# Reading a nanobody interface, one replacement at a time

Target, a DUF559 domain-containing protein from Alphaproteobacteria: MTPPEVMLWVRLRKRVPGEPVFRRQHPVGPYILDFYCSAARLAVEVDGQGHGEAEQIRHDEIRDRWLASQGVTVHRMPASSILKDAAASADAILRLAADLAGGVR

Starting nanobody (VHH): QVQLVESGGGLVRPGGSLRLSCAASGSDIIFDIMGWYRQAPGKQRELVARILLLGGPVYADSVKGRFTISRDNAKNAVYLQMNSLKPEDTAVYYCNAYDLSGEIKKYWGQGTQVTVSS

This is the structural model for those sequences.
């Protein structure tokens, strides 16, 4: 794992009652998702490089479309945002997961 | 600034139908997720339905088969067709949207009242 991935995982791996539960390196069909919350059907990936490349954009679009057909939302969190404030990034992800899960909030 | 504006709420008898609309203004953002939540008096806000930009809809179990969510990206709008309405569907319905292109940005409408009553 890269440094921003470690910084994010340390916060997401906590098991706080009432908060969404994330798994690391979770397989869905032909893909392995960096961080996944099944209750929210939310995958989170750290985005650091390759942005703007036409081939990479097309691969991401194909992958995202397939995952969306399975009801899975993919969020690519900028590595720079995590390096700047990992706690805020994790909190935003947990709030999104709670919203998508339709939980009692 | 981005604003979500709901319309289409009202009073309807049990078994009736309503169509909610929500339009986004003030931006050309195509949202990654659009959806509807509802909140009844004294209860917490709950998900009703959401729809992904590239995927199909997701529904709460309590509304499956009765409600249909759809979106029109050209109009930057999301709709909720509500059929076979029940008194327990009475709530304020809120439009919701997410922009996930960078940091997570979440938007809420002001809500529209739906009342199902004899």
């Amino acid at each position: 794992m890269t440094p921003p991935e470690v910084m994010l995982w340390v916060r997401l791996r906590k098991r706080v009652p009432g908060e969404p539960v994330f798994r690391r390196q979770h397989p869905v069909g032909p893909y392995i998702l960096d961080f996944y919350c099944s209750a929210a059907r939310l995958a989170v990936e750290v985005d650091g490089q390759g942005h703007g490349e036409a081939e990479q954009i097309r691969h991401d679009e194909i992958r995202d479309r397939w995952l969306a057909s399975q009801g899975v939302t993919v969020h690519r969190m900028p590595a720079s945002s995590i390096l700047k404030d990992a706690a805020a990034s994790a909190d935003a992800i947990l709030r999104l997961a709670a919203d998508l899960a339709g939980g009692v909030r | 600034q981005v604003q979500l504006v709901e319309s289409g709420g009202g009073l309807v008898r049990p078994g009736g139908s309503l169509r909610l609309s929500c339009a986004a203004s003030g931006s050309d953002i195509i949202f990654d997720i659009m959806g509807w939540y509802r909140q009844a008096p004294g209860k917490q806000r709950e998900l009703v339905a959401r729809i992904l930009l590239l995927g199909g809809p997701v529904y709460a179990d309590s509304v499956k088969g009765r409600f249909t969510i759809s979106r029109d990206n050209a109009k930057n709008a999301v709709y909720l067709q509500m059929n076979s309405l029940k008194p327990e569907d009475t709530a304020v319905y809120y439009c919701n949207a997410y922009d996930l292109s960078g940091e997570i940005k979440k938007y809420w409408g002001q809500g529209t009242q739906v009342t199902v009553s004899s």

The nanobody meets a site of strands and helices. Its CDR3 lies against target H75 and a helix bearing A92, I93, L96 and D99, while CDR1 and CDR2 reach target A68, T73 and L100. Both chains have an L100, and numbering is sequential along each, with no antibody scheme.

All structures are modeled, and every verdict on binding is a prediction from those models, not a measurement. Each variant carries a replacement in the binder and is compared with the incumbent, the best design so far.

## 1. What does L100H do in CDR3?

L100H comes out about level in the prediction. The binder's leucine packs against target H75 and L96, and its backbone hydrogen-bonds to H75. Histidine keeps no steady contact, but the binder shifts, bringing its I104 to target M77 and its R50 to target T73, which may compensate. The starting design remains the incumbent.

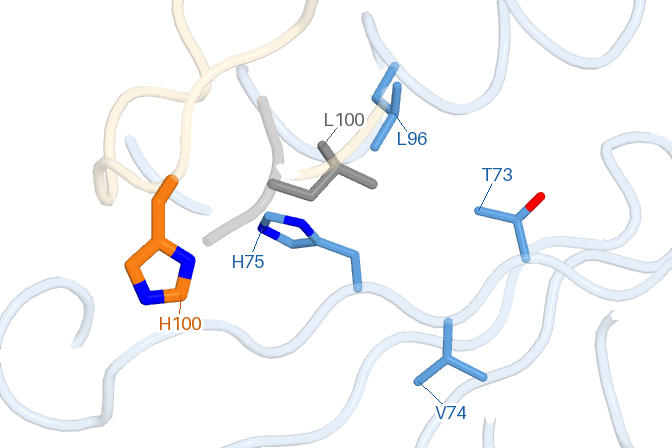
L100H near target H75 and L96, with the old side chain gray, the new one orange and target residues blue. Here and below, any dashes link polar atoms that lie close in one sampled model; the discussion ignores those that don't recur across predictions.

## 2. How does L100Y fare?

L100Y is predicted to bind worse. The model finds no reliable placement for this variant. A bulky ring may not fit where leucine meets target H75 and L96, though no contacts are available to confirm it.

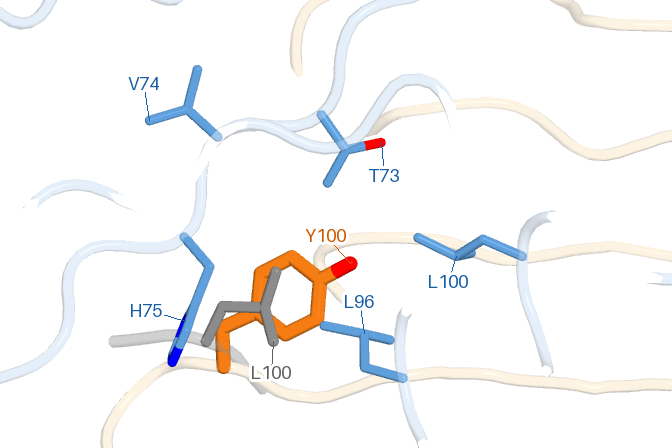
L100Y near target T73, H75 and L96.

## 3. What follows from I33T in CDR1?

I33T is a predicted loss. Isoleucine rests on target T73 and L100, whereas threonine only grazes that leucine. The smaller, polar side chain probably covers too little hydrophobic surface, despite a new hydrogen bond from binder R50 to target T73.

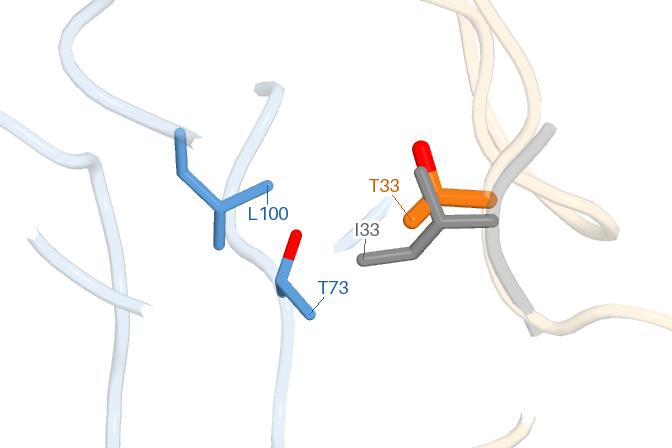
I33T beside target T73 and L100.

## 4. What does R50V do in CDR2?

R50V is inferior by the score. Arginine hydrogen-bonds to the backbone of target A40 and L100 and lies against the latter. Valine has neither the reach nor the side-chain donors, which may explain why the variant cannot be placed with confidence.

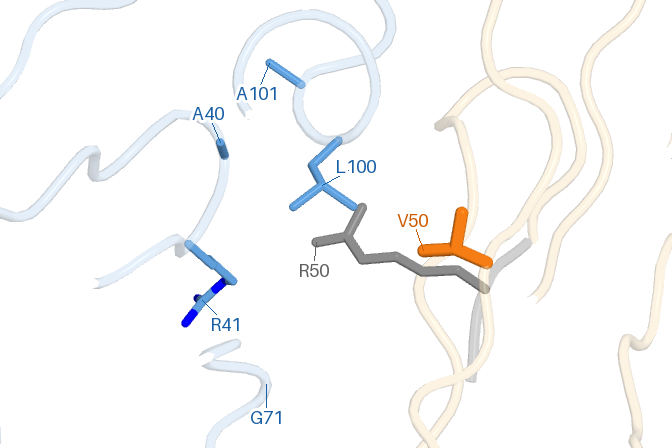
R50V with target A40, R41 and L100.

## 5. How does L100Q compare?

L100Q is roughly tied by the score. Like histidine, glutamine gives up leucine's hold on target H75 and L96, and the binder moves. New hydrogen bonds, from binder D32 to target H75 and binder R50 to target T73, may offset the loss. The incumbent stays.

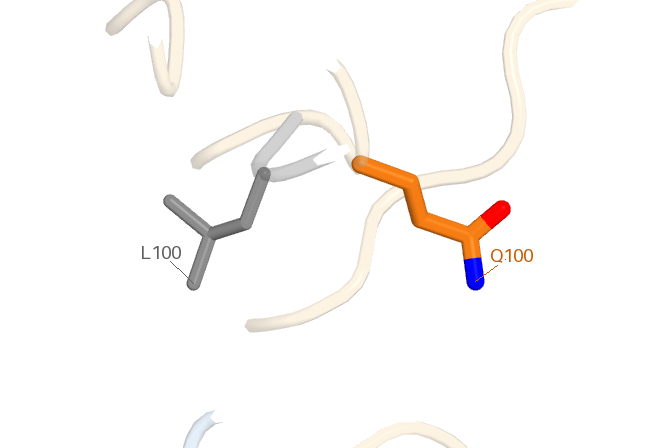
L100Q, with the old binder laid onto the new pose and no target residue close enough to draw.

## 6. What comes of Y98K in CDR3?

Y98K leaves predicted binding about the same. Tyrosine packs against target L96 and D99 and hydrogen-bonds to D99. Lysine keeps that packing, reaches target L100 and forms a salt bridge with D99, while binder I104 loses target I93. The exchange appears even and is not kept.

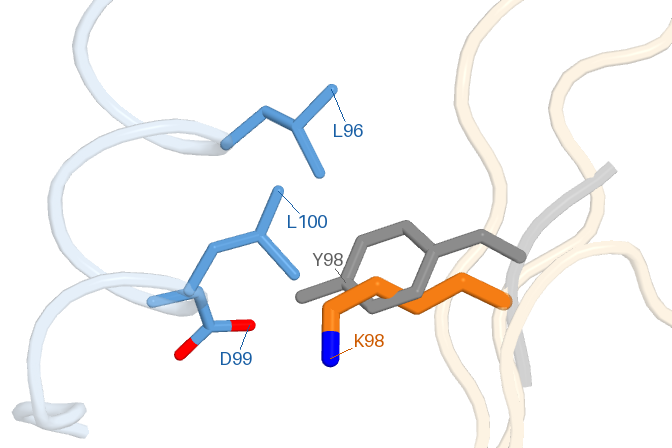
Y98K against target L96, D99 and L100.

## 7. What does I104L change in CDR3?

I104L brings a large predicted loss. Isoleucine nestles among target H75, A92, I93 and L96, but leucine yields no dependable pose. The two are equal in size and similarly hydrophobic, so branching near the backbone may be what suits this pocket.

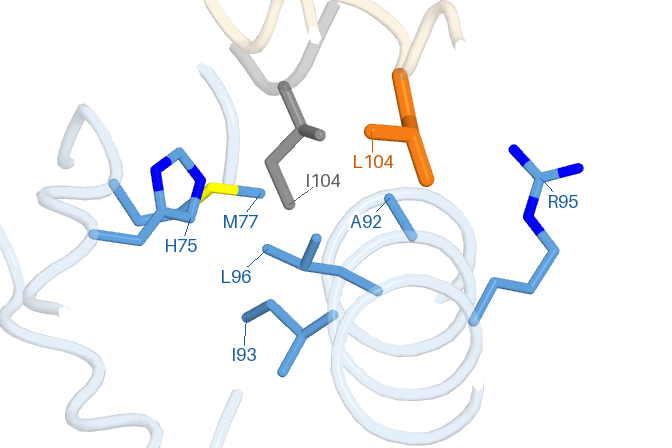
I104L among target H75, A92, I93 and L96.

## 8. And I104M?

I104M comes out behind in the prediction. The binder shifts, and methionine lies against target R95 and L96, giving up H75, A92 and I93. This flexible, unbranched chain again suggests that hydrophobicity cannot substitute for isoleucine's shape.

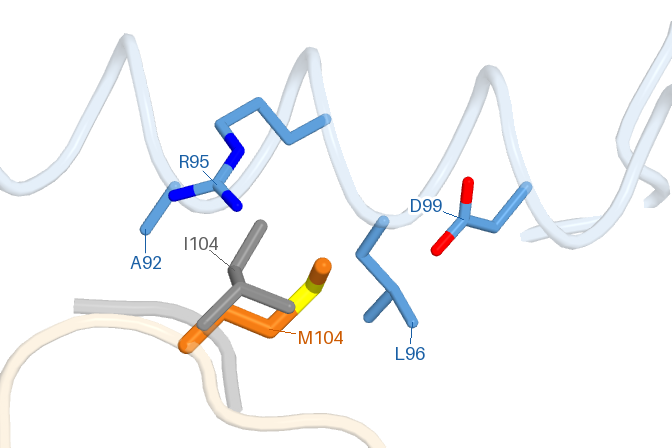
I104M near target R95 and L96, with the old binder laid onto the new pose.

## 9. How does R50E fare?

R50E is predicted to bind far worse, and its placement is uncertain. Like valine, glutamate cannot donate arginine's hydrogen bonds to target A40 and L100. Its negative charge may also be unwelcome near backbone carbonyls.

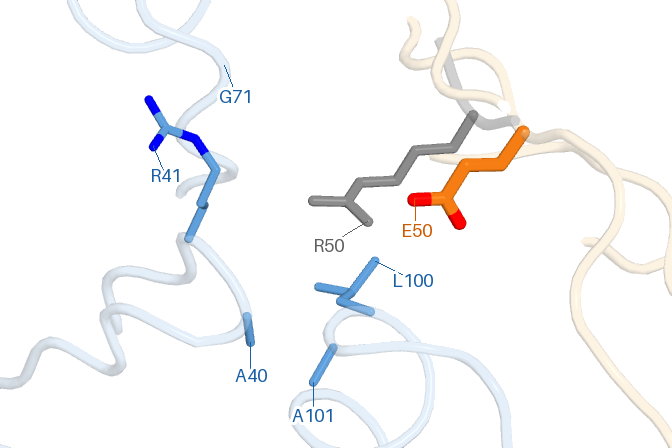
R50E with target A40, R41 and L100.

## 10. What is the effect of K106I in CDR3?

K106I makes little predicted difference and is not kept. Lysine's salt bridge to target D99 disappears, and isoleucine only brushes that residue. Other contacts rearrange and may compensate: binder R50 bonds to the backbone of target D99, and binder G102 to target H75.

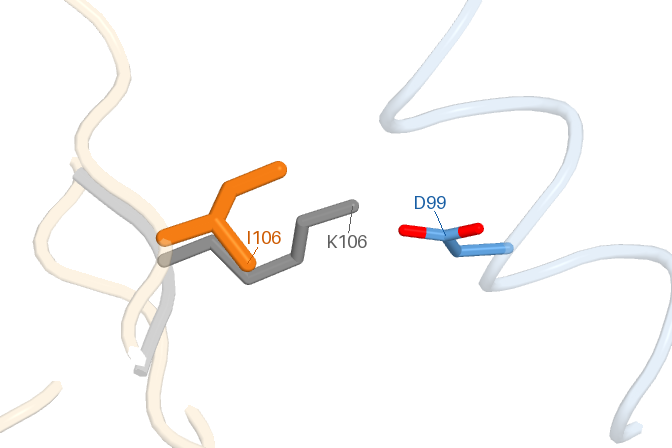
K106I beside target D99.

## 11. What does P57T do in CDR2?

P57T is a predicted gain and becomes the incumbent. Proline has no lasting target contact, and threonine only skims target G71. Binder L54, however, now packs against target D64 and A68. The benefit is probably indirect, with removal of proline's rigid ring letting the loop settle against that helix.

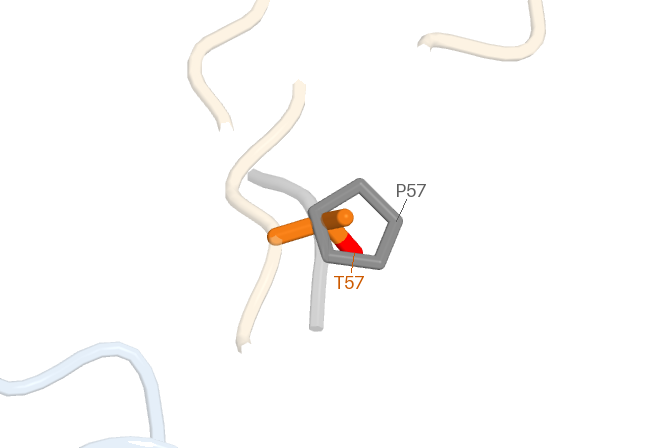
P57T, with no target residue close enough to draw.

## 12. What happens when V58I is added?

V58I comes out behind the P57T incumbent in the prediction. Valine and isoleucine both make only glancing contact around target R41 and G71, which explains little. Hydrogen bonds from binder Y37 and R50 to the backbone of target D99 and A40, respectively, disappear, so the extra bulk may disturb its neighbors.

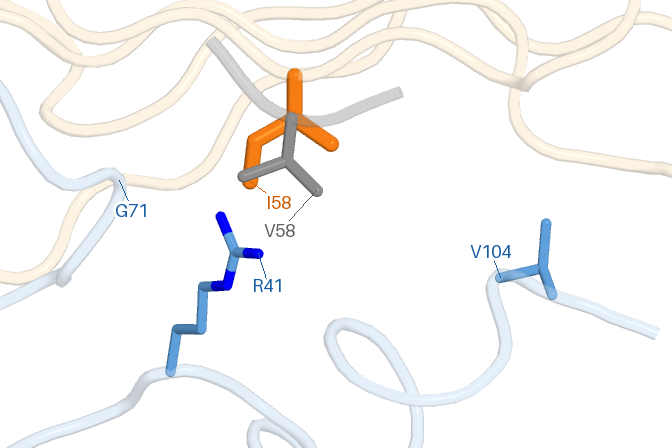
V58I near target R41, G71 and V104.

## 13. How does L52F compare in CDR2?

L52F is far superior by the score and joins P57T in the incumbent. Leucine lies on target A68, G71 and T73, whereas phenylalanine covers target L100, a good hydrophobic partner for a ring.

The binder also shifts. Its R50 trades the backbone of target A40 for that of D99, its G102 backbone bonds to target H75, and its E103 packs against target S81, while its Y37 loses the bond to target D99. The gain plausibly reflects this whole rearrangement.

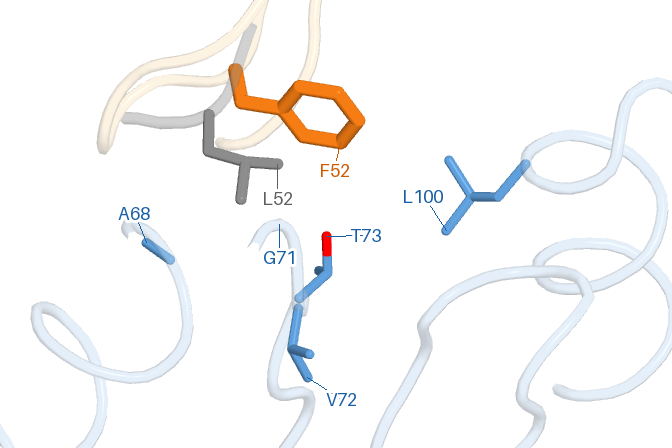
L52F among target A68, G71, T73 and L100.

## 14. What does L100D do on this incumbent?

L100D comes out far behind in the prediction, with no trustworthy pose. Binder L100 still meets target H75 and L96 in the incumbent, and a short, charged side chain would probably be costly to bury there.

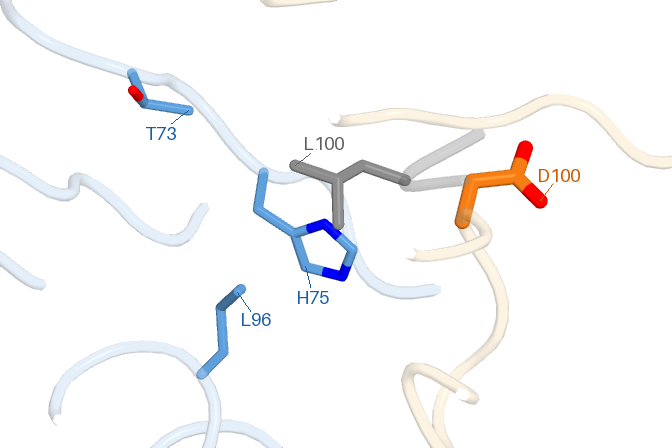
L100D near target T73, H75 and L96.

## 15. How does Y98K fare alongside P57T+L52F?

Y98K is now a large predicted loss. Tyrosine still engages target L96 and D99, but the lysine variant cannot be reliably positioned. The same replacement is neutral on the starting design, so the rearranged interface seems to depend more on tyrosine.

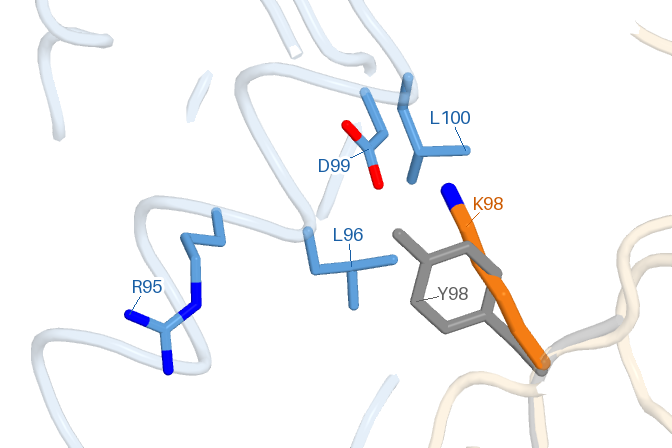
Y98K near target L96 and D99, with the variant laid onto the earlier design's pose.

## 16. What follows from L100G?

L100G is far inferior by the score. Glycine loses leucine's packing and backbone bond, merely brushing target H75, R76 and P78. As the binder shifts, its F52 leaves target L100 and its L54 leaves target A68. Leucine likely steadies this pose beyond its own contacts.

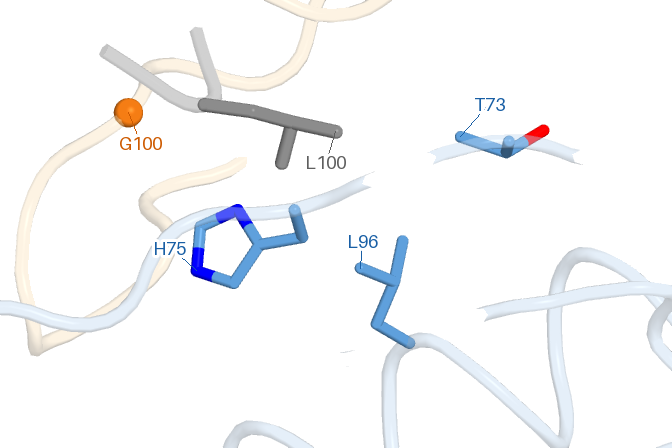
L100G near target T73, H75 and L96.

## 17. What does Y98F change?

Y98F is predicted to bind worse. The ring still packs against target L96 and D99, but without the hydroxyl the hydrogen bond to D99 is gone. Binder F52 also loses target L100, suggesting that this bond helps position the wider interface.

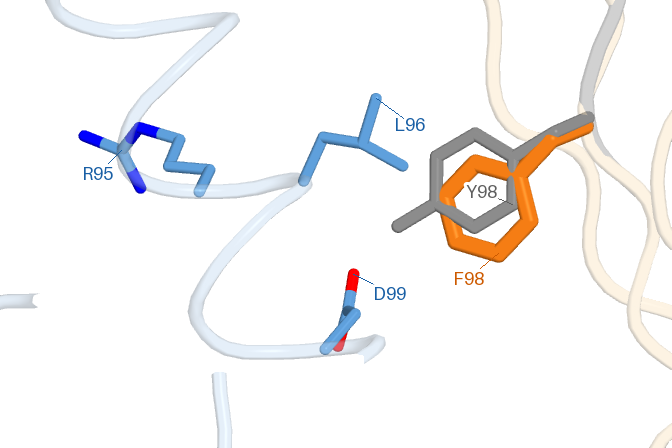
Y98F against target R95, L96 and D99.

## The resulting design

The best design is P57T+L52F, which has a confidently modeled interface and is predicted to bind far better than the start.

Its sequence: QVQLVESGGGLVRPGGSLRLSCAASGSDIIFDIMGWYRQAPGKQRELVARIFLLGGTVYADSVKGRFTISRDNAKNAVYLQMNSLKPEDTAVYYCNAYDLSGEIKKYWGQGTQVTVSS

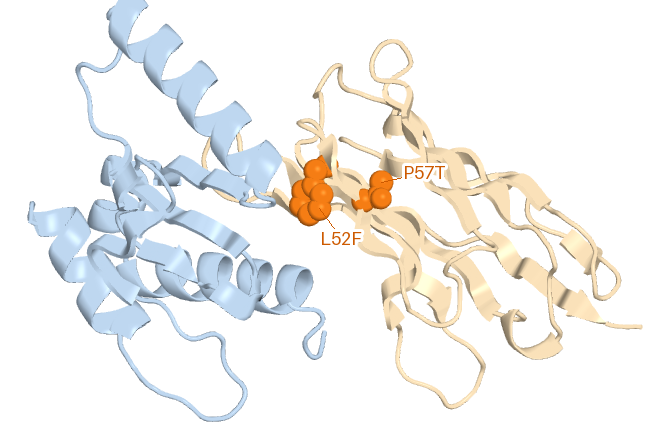
The final complex, with the target pale blue, the binder pale orange and the side chains of P57T+L52F as orange spheres.

## What this target wants from a binder

The predictions favor hydrophobic cover for target L96 and L100, supported by well-placed hydrogen bonds. In the binder's CDR3, that means isoleucine at 104 among target H75, M77, A92, I93 and L96, leucine at 100 against target H75 and L96, and tyrosine at 98 with its hydroxyl toward target D99.

Around target L100, they favor binder I33, an aromatic F52, and R50 as a long donor to the target backbone. Threonine in place of proline at binder 57 appears to help L54 reach target D64 and A68. The salt bridge from binder K106 seems dispensable, at least in the starting design.

The predictions argue against leucine or methionine at binder 104, valine or glutamate at 50, threonine at 33, isoleucine at 58, and tyrosine, aspartate or glycine at 100. With P57T+L52F in place, they also disfavor lysine or phenylalanine at 98. Histidine and glutamine at 100 are neutral but tested only on the starting design, and Y98K shows that such tolerance may not survive a change of pose.